Cgi121 is a regulatory protein from the archaeon Methanocaldococcus jannaschii. Here it was the target of an antibody Fv, made of heavy chain (HC) and light chain (LC) variable domains.

Target sequence: MIIRGIRGARINNEIFNLGLKFQILNADVVATKKHVLHAINQAKTKKPIAKSFWMEILVRASGQRQIHEAIKIIGAKDGNVCLICEDEETFRKIYELIGGEIDDSVLEINEDKERLIREIFKIRGFGNVVERVLEKIALIELKKE

Starting Fv: VH: QVQLQESGPGLVKPSETLSLTCTVSGFSVSSHRLHWVRQAPGKGLEWLGVINPEGNTYYNTPFTSRLTISVDTSKNQFSLKLSSVTAADTAVYYCAREQHNALLHWGQGTLVTVSS VL: EIVLTQSPDFQSVTPKEKVTITCRASQSIEFLLHWYQQKPDQSPKLLIKHASTLLSGIPSRFSGSGSGTDFTLTINSLEAEDAATYYCQQFDSKPVTFGQGTKLEIK

A model of the two together, with the target as the first chain:
Amino acid sequence: MIIRGIRGARINNEIFNLGLKFQILNADVVATKKHVLHAINQAKTKKPIAKSFWMEILVRASGQRQIHEAIKIIGAKDGNVCLICEDEETFRKIYELIGGEIDDSVLEINEDKERLIREIFKIRGFGNVVERVLEKIALIELKKE
Amino acid sequence: QVQLQESGPGLVKPSETLSLTCTVSGFSVSSHRLHWVRQAPGKGLEWLGVINPEGNTYYNTPFTSRLTISVDTSKNQFSLKLSSVTAADTAVYYCAREQHNALLHWGQGTLVTVSS
Amino acid sequence: EIVLTQSPDFQSVTPKEKVTITCRASQSIEFLLHWYQQKPDQSPKLLIKHASTLLSGIPSRFSGSGSGTDFTLTINSLEAEDAATYYCQQFDSKPVTFGQGTKLEIK
């Protein structure tokens, strides 16, 4: 499984019609690679909310039970993205269609990104924002539909 | 047409600061990742560092204390300063623009000799 | 940092023969390997990006293959103008690194 940050991608909706095994997230809402790895682990181990594993990753990463809200919160837009692919061949195919520059630094936390993540995930109080996001996505099991 | 051109003094004394400018055309210095690479006579290519569109830099480990890369958007230029030079810093210096994670566009290079 | 090791360092080759240059990475870099040609007194020229994608204007006798840690540049039917030094380069992670180079000479 391959997880990479991409700067300046352009989302072409045709990528979703190729039958490829991938997910793509808005990197501005991603709290480092740890956030994505935890969402993947939940998609592997928890009772599915979504009908596909790849959509389950997006749902879990969003901290939402409703798929529409999950897409609204963390669904990829033109710009900085986190691309998650089953294998290298899939990664190459998607990357050739969306373009941009591979740059994992877009997954890192900076001051502006931390402010946005705290607002979106409703994180209050002290502590590392990455760990708080992990707590928020872990608590999705306790939420009602 | 994308073009890059290095300029600066060809001779620098030991212990002084090597200063080079790359003038670019066909694109904005703030739109792409921009690199410096050097090549000592008869030797291989050595990557020095990069500046991102956001102005953040990353320098190769041997140079972290001596190297500065900066941008002047008003002149559409980016520059290299290497402090405390020695004869080992004698090289052809190249500026290059990254595209698709490769160095597609290169300047012609400028030889800088460090000599007492 | 990722070390790229090229083989051979030098090769003397007869025109029209097939030439193979290898590049090994110290850890997986997936497909993020690029090949450059540098002729005497010239800037490096990108030949192949992403292991196997030939740049526009590069002769079709050049090809690249490999992924992970093992990569190959192939020149089918060498021409005299291909006498140059060839470098592999990775962009998988910083610092960016180059192989030590492979010099091709014509017999």

The site combined a helical face, carrying Glu88, Glu89, Phe91, Arg92, Tyr95 and Glu96, with the loop from Gly99 to Asp103. Arg4 on a strand and Arg7 in a loop added positive charge. All structures and outcomes were model predictions, and experiments might show different effects on binding.

Antibody residues are marked HC or LC and numbered sequentially along each chain; unmarked residues belong to the target. Each variant was made from and compared with the template, the best design up to that point.

The first variant carried LC Ser52Arg, replacing a serine in CDR-L2 that hydrogen-bonded to Arg92. Predicted binding was essentially unchanged, and the starting Fv remained the template. The arginine could not be placed reliably, so there was no structural explanation for this tolerance.

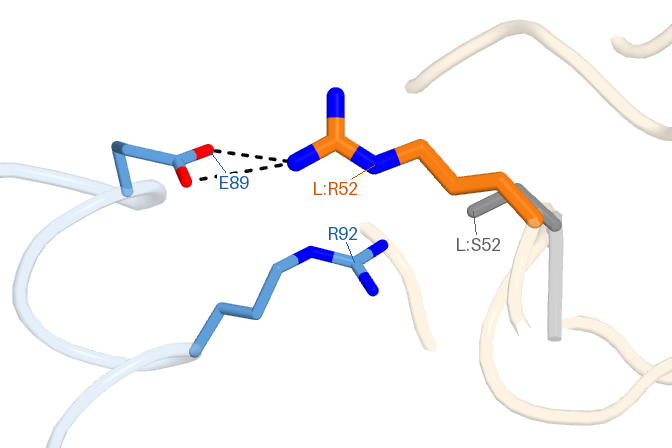
LC Ser52Arg near target Glu89 and Arg92, with the old side chain in gray, the new one in orange and target residues in blue. Dashes in these pictures mark polar contacts in a single prediction; only those that persist from model to model count as bonds in the text.

HC Asn101Ser was next paired with LC Asp92Glu. The asparagine, in CDR-H3, hydrogen-bonded to Tyr95 and held Glu101 and Ile102 through packing and backbone hydrogen bonds. The aspartate, in CDR-L3, made a salt bridge and a backbone hydrogen bond with Arg4. The calculation neither favored nor disfavored the pair, and it was not kept. The serine retained the backbone bonds but lost the packing and the bond to Tyr95, while the glutamate preserved both links to Arg4 and also lay against it. Small gains and losses may have balanced.

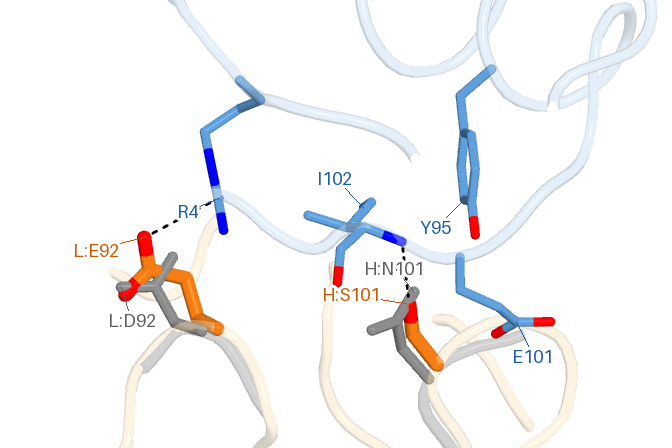
HC Asn101Ser and LC Asp92Glu with target Arg4, Tyr95, Glu101 and Ile102.

Three CDR-H3 swaps followed: HC Glu98Thr, HC Gln99Gly and HC Asn101Leu. The glutamate sat near the like charge of Glu101, the glutamine grazed that residue, and the asparagine linked Tyr95 with the target loop. This variant was predicted to bind more weakly, and its pose was uncertain. Leucine cannot form side-chain hydrogen bonds and glycine can loosen a loop, so either might have contributed.

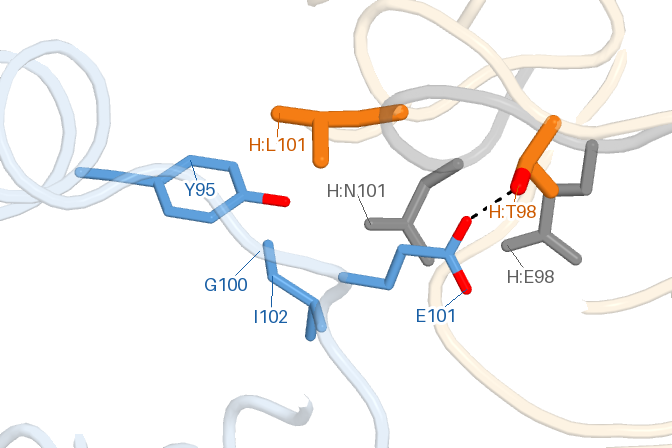
HC Asn101Leu and HC Glu98Thr with target Tyr95, Gly100, Glu101 and Ile102.

HC His100Arg changed a CDR-H3 residue whose only contact was a backbone hydrogen bond to Glu101. Predicted binding improved, and the variant became the template. The arginine kept that bond, rested against Tyr95 and Gly99, and hydrogen-bonded to Tyr95, although LC Phe31 lost its packing against Glu88. The longer side chain probably reached a surface at the end of the helix that histidine could not.

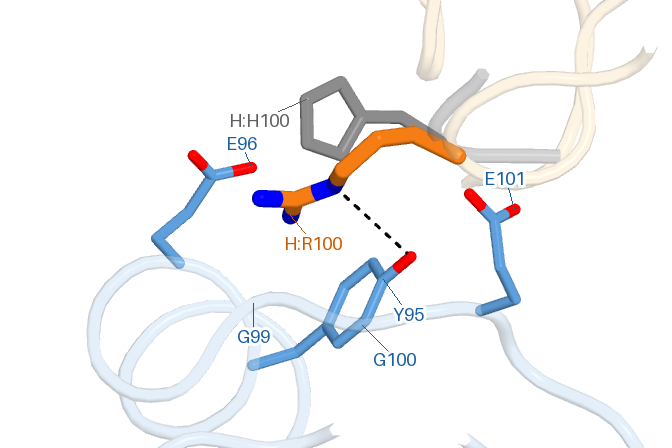
HC His100Arg with target Tyr95, Glu96, Gly99, Gly100 and Glu101.

The next variant combined HC Glu54Lys, HC Glu98Asp and HC Arg100Val. In the template, HC Glu54 of CDR-H2 formed a salt bridge with Arg7, HC Glu98 lay near Glu101, and HC Arg100 covered Tyr95 and Gly99. Predicted binding was greatly reduced. No dependable pose emerged, but lysine would bring a positive charge toward Arg7, and valine would lack the reach of arginine.

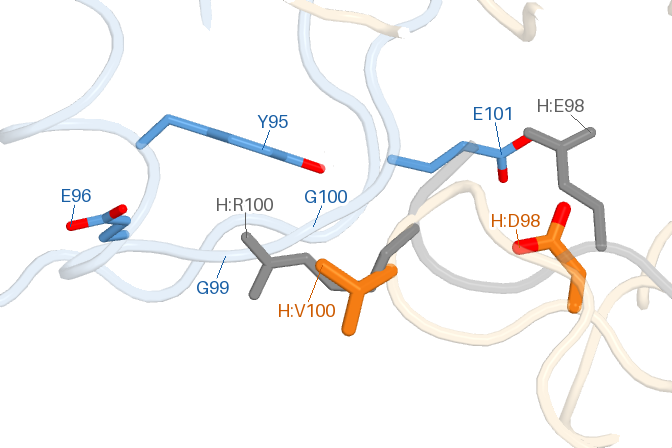
HC Arg100Val and HC Glu98Asp with target Tyr95, Glu96 and Gly99 to Glu101.

HC Arg100Tyr was tested with LC His50Tyr and LC Asp92Gln. Besides the arginine on Tyr95 and Gly99, these swaps replaced a CDR-L2 histidine that touched Tyr95 and made a backbone hydrogen bond with Arg92, and the aspartate paired with Arg4. The calculation strongly disfavored the combination and left its geometry unresolved. Loss of the salt bridge and crowding by two new tyrosines were both plausible causes.

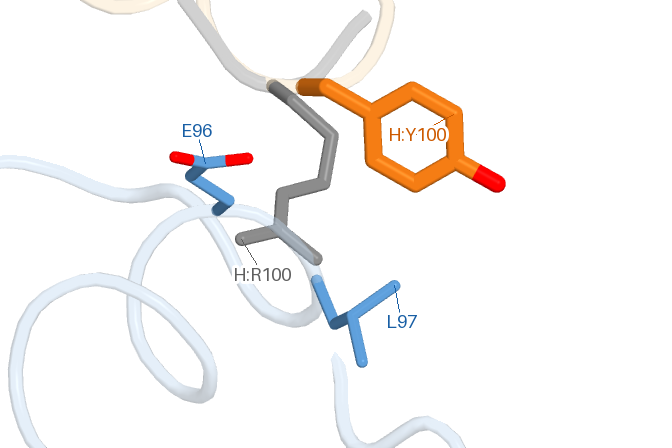
HC Arg100Tyr near target Glu96 and Leu97, with the old binder overlaid on the new pose.

Another variant joined HC Arg100Tyr to HC Glu54Tyr and LC Ser52Gln, at positions that contacted Tyr95, Arg7 and Arg92, respectively. It was predicted to bind much more weakly. Its contacts could not be assigned, though tyrosine could not have kept the salt bridge to Arg7. The recurring loss of HC Arg100 suggested that this residue mattered to the template, but it was never replaced alone.

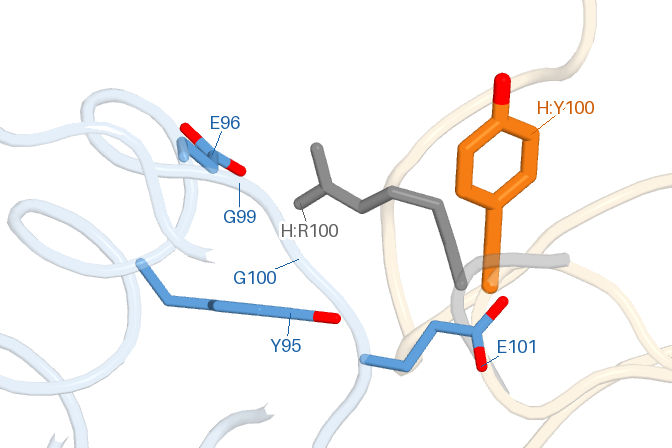
HC Arg100Tyr with target Tyr95, Glu96 and Gly99 to Glu101.

HC Glu98Lys and HC Asn101Val reversed the charge beside Glu101 and removed the amide that engaged Tyr95 and Ile102. Predicted binding was probably reduced, and the template was retained. In a shifted pose, the lysine only brushed Tyr95, Gly100 and Glu101, and the valine lay against Tyr95 without hydrogen bonds. HC Arg33 of CDR-H1 left Ile102 and Asp103 for Gly100, Glu101 and the backbone of Arg7. The lysine formed no salt bridge, so it may have offered little in return for the lost bonds.

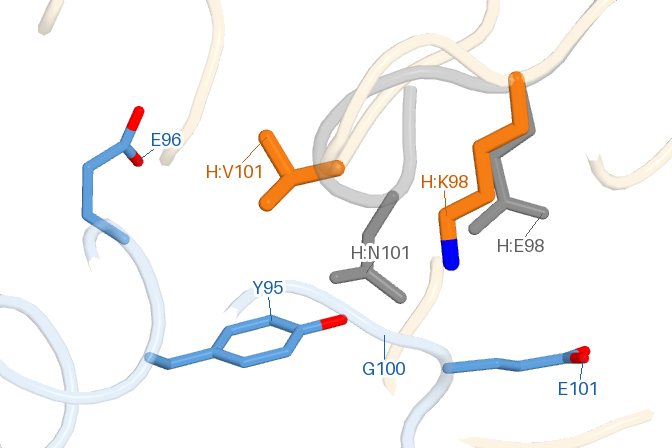
HC Asn101Val and HC Glu98Lys with target Tyr95, Glu96, Gly100 and Glu101, the old binder overlaid on the new pose.

HC Arg100Pro and HC Asn101Gly altered neighbors that both hydrogen-bonded to Tyr95 and Glu101. The result was a large reduction in predicted binding, with no trustworthy pose. Proline lacks a backbone NH and glycine lacks a side chain, so the pair may have disturbed both the shape of CDR-H3 and its contacts.

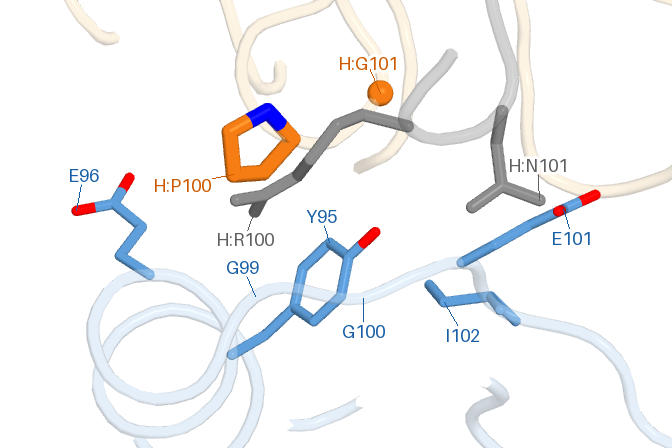
HC Arg100Pro and HC Asn101Gly with target Tyr95, Glu96 and Gly99 to Ile102.

In the light chain, LC Glu30Lys was combined with LC Ser52Trp. The CDR-L1 glutamate touched Ile2 and Glu88 and formed a salt bridge with Arg4; the serine hydrogen-bonded to Arg92. This variant was predicted to bind more tightly, and both swaps entered the template. The tryptophan lay against Arg92, and the lysine against Glu88, close to the like charge of Arg4. LC Ser67 gained a hydrogen bond to Glu88, while CDR-H3 lost bonds from HC Arg100 to Tyr95 and from HC Asn101 to Glu101. Aromatic packing on arginine or removal of an acid beside Glu88 could have outweighed the lost salt bridge, but the effects were not separated.

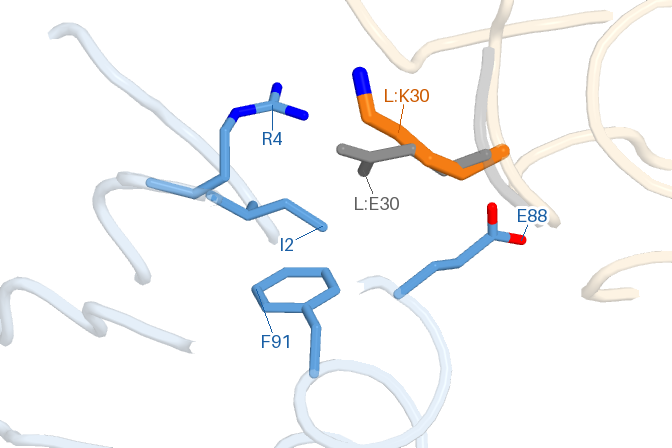
LC Glu30Lys with target Ile2, Arg4, Glu88 and Phe91.

LC Trp52Asp then exchanged the ring on Arg92 for a small acid. The calculation slightly favored this swap, and it was carried forward. The aspartate formed a salt bridge with Arg92, while LC Ser67 lost its bond to Glu88. The charge pair was apparently worth only a little more than the contacts it replaced.

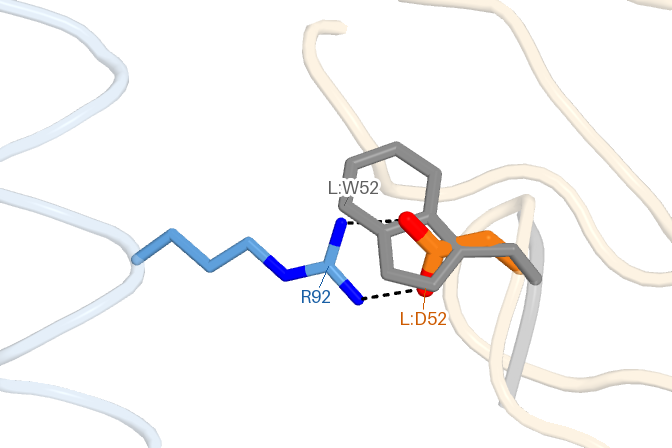
LC Trp52Asp beside target Arg92.

HC His32Tyr, HC Arg100Asn and LC Lys30Gly were introduced together. The CDR-H1 histidine had no persistent contact, the arginine engaged Tyr95 and Gly99 to Glu101, and the lysine touched Ile2 and Glu88. Predicted binding was reduced. All three new residues made only glancing contacts, and hydrogen bonds from HC Arg33 to Ile102 and from HC Asn101 to Tyr95 disappeared. Shortening two contact residues at once probably left the interface too loosely packed.

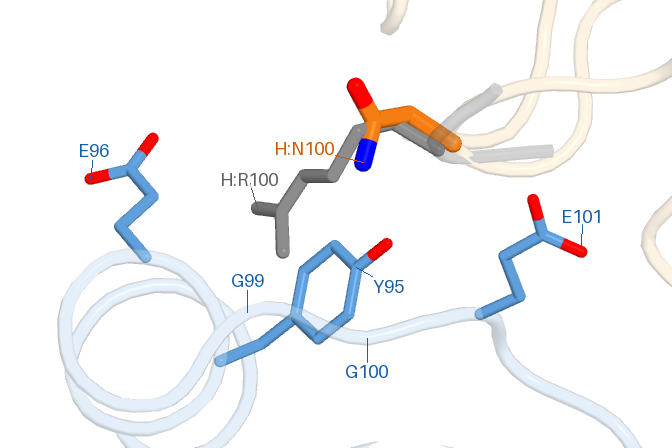
HC Arg100Asn with target Tyr95, Glu96 and Gly99 to Glu101.

LC Asp52Arg reversed the charge of the residue paired with Arg92. Predicted binding stayed about the same, so the template kept its aspartate. The arginine packed against Arg92 despite their like charges, and hydrogen bonds returned elsewhere to Tyr95, Glu101 and Glu88. These contacts may have compensated for the salt bridge.

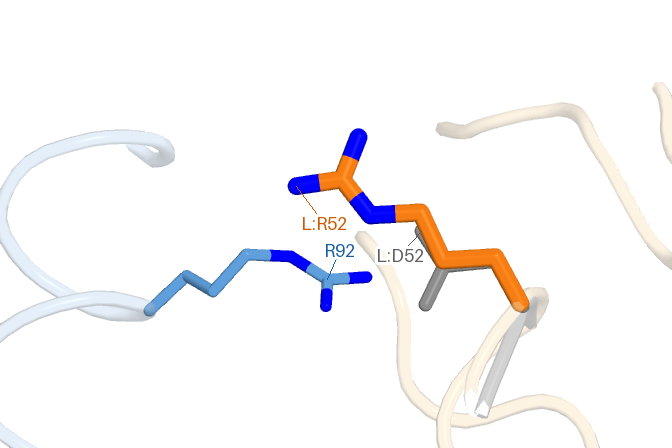
LC Asp52Arg beside target Arg92.

HC Glu98Tyr was then combined with LC Lys30Gly and LC Asp52Arg. The glutamate lay against the similarly charged Glu101, the lysine touched Ile2 and Glu88 near Arg4, and the aspartate paired with Arg92. Predicted binding was greatly improved, and all three swaps passed into the template.

The pose shifted, with HC Tyr98 packing against Gly100 and hydrogen-bonding to its backbone and to Tyr95. LC Arg52 formed a salt bridge with Glu89 while lying along Arg92, and LC Gly30 scarcely reached Glu88. HC Arg33 moved from Ile102 and Asp103 to Glu101 and the Arg7 backbone, and HC Asn101 gained a bond to the Tyr95 backbone. The tyrosine plausibly relieved repulsion and fitted the backbone exposed at a glycine, although this variant alone could not apportion the gain.

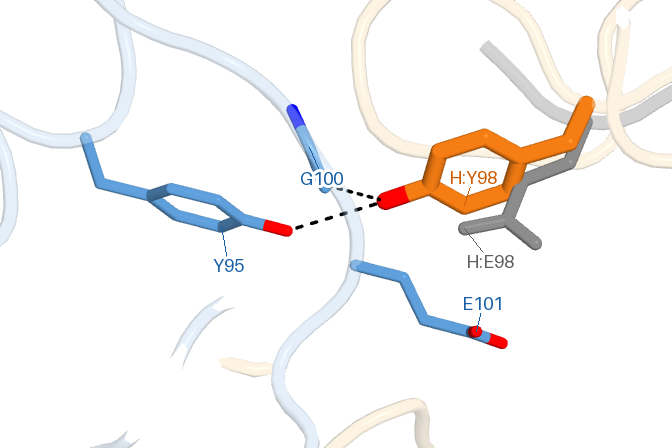
HC Glu98Tyr with target Tyr95, Gly100 and Glu101, the old binder overlaid on the new pose.

HC Tyr98His put a smaller ring in place of the one bonded to Tyr95 and Gly100. This single swap was strongly disfavored by the calculation. The histidine instead touched and hydrogen-bonded to Glu101, and the pose moved again, returning HC Arg33 to Asp103 and HC Arg100 to Tyr95 and Gly99. The comparison isolated the tyrosine as important, probably because its length and hydroxyl group supported the template's pose.

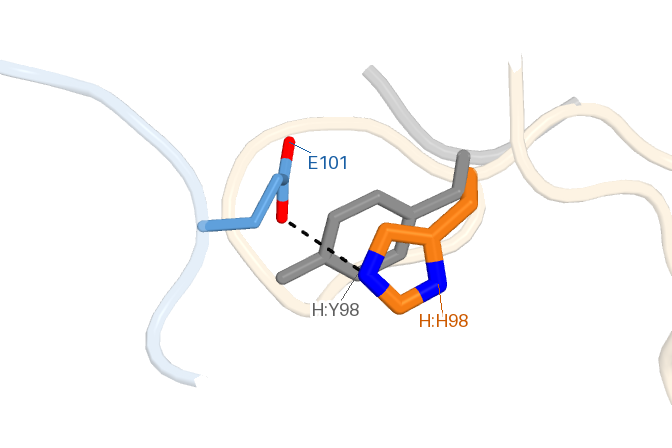
HC Tyr98His beside target Glu101, with the old binder overlaid on the new pose.

A further variant carried HC Arg100Gln, LC Gly30Ile and LC Arg52Ser. In this template HC Arg100 no longer had a stable contact, LC Gly30 grazed Glu88, and LC Arg52 engaged Glu89 and Arg92. The variant was predicted to bind more weakly. The isoleucine packed against Glu88 and Phe91, but the glutamine found no lasting partner and the serine hardly reached Arg92. Packing of HC Tyr98 on Gly100 and of LC Phe31 on Tyr95 was lost, as was the bond from HC Asn101 to the Tyr95 backbone. The new contacts seemed too little to repay these losses.

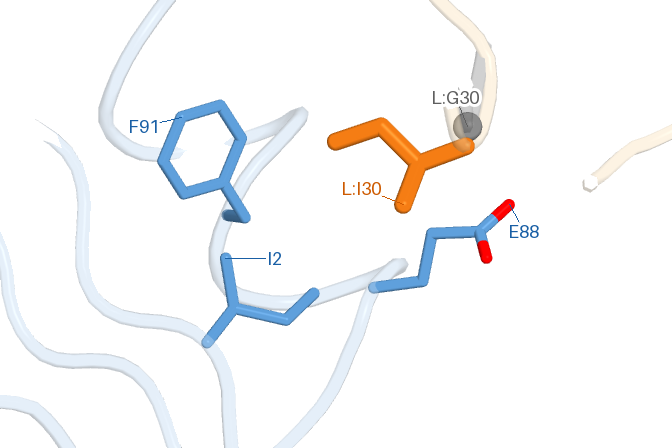
LC Gly30Ile with target Ile2, Glu88 and Phe91.

LC Arg52Asn placed a neutral amide where arginine had paired with Glu89 and rested on Arg92. Predicted binding was about unchanged, and the arginine stayed. The asparagine hydrogen-bonded to Arg92 and HC Arg33 gained a salt bridge with Glu101, perhaps offsetting the loss of the Glu89 pairing and of the bond from HC Asn101 to the Tyr95 backbone.

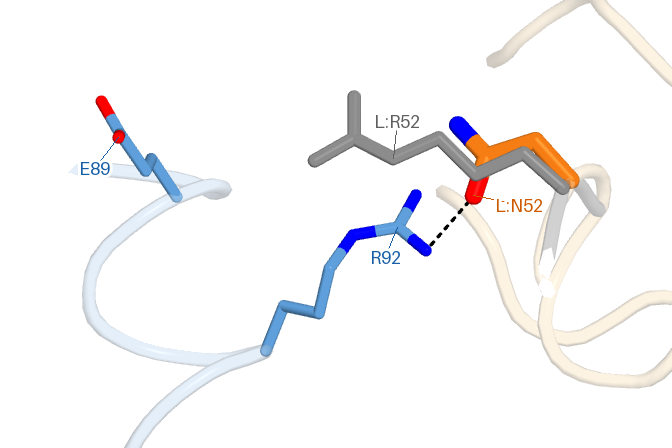
LC Arg52Asn with target Glu89 and Arg92.

The best design overall differed from the start by HC Glu98Tyr, HC His100Arg, LC Glu30Gly and LC Ser52Arg. It was predicted to bind far more tightly than the starting Fv, and its interface was modelled with confidence.

Final Fv: VH: QVQLQESGPGLVKPSETLSLTCTVSGFSVSSHRLHWVRQAPGKGLEWLGVINPEGNTYYNTPFTSRLTISVDTSKNQFSLKLSSVTAADTAVYYCARYQRNALLHWGQGTLVTVSS VL: EIVLTQSPDFQSVTPKEKVTITCRASQSIGFLLHWYQQKPDQSPKLLIKHARTLLSGIPSRFSGSGSGTDFTLTINSLEAEDAATYYCQQFDSKPVTFGQGTKLEIK

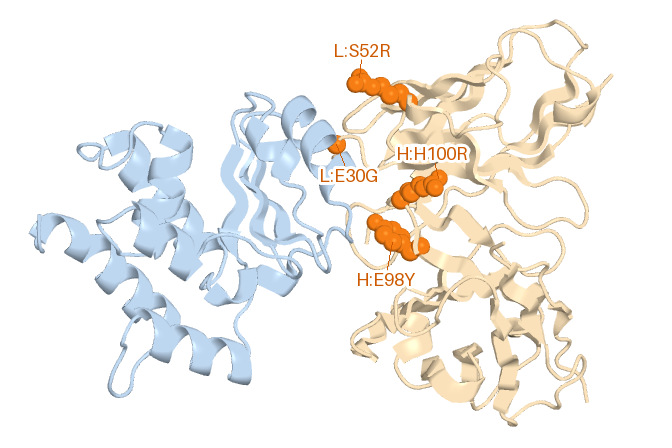
The whole final complex, with the target in pale blue, the binder in pale orange and side chains that differ from the start as orange spheres.

Taken together, the predictions favored a binder that surrounded Tyr95 and hydrogen-bonded to the adjoining loop. The clearest preference was for tyrosine at HC 98, where histidine was a poor substitute. HC Asn101, LC Phe31, LC Leu32 and LC His50 completed the packing around Tyr95, with LC Phe31 also covering Glu88, Phe91 and Arg92. Around this center, HC Arg33 held Glu101 and the Arg7 backbone, and complementary charges paired LC Asp92 with Arg4, LC Lys49 with Glu96, and LC Lys94 with Glu101 and Asp103. None of these supporting residues was tested by a single swap.

A small polar residue appeared to suit HC 101, and arginine was favored over histidine at HC 100, although its contacts did not persist in the final pose. LC 52 accepted side chains of varied size and charge, and LC 30 did not need a salt bridge to Arg4. The changes to avoid, judged only from combined swaps, were aliphatic residues at HC 101, glycine or proline in CDR-H3, replacement of HC Arg100, and removal of the acids at HC 54 and LC 92.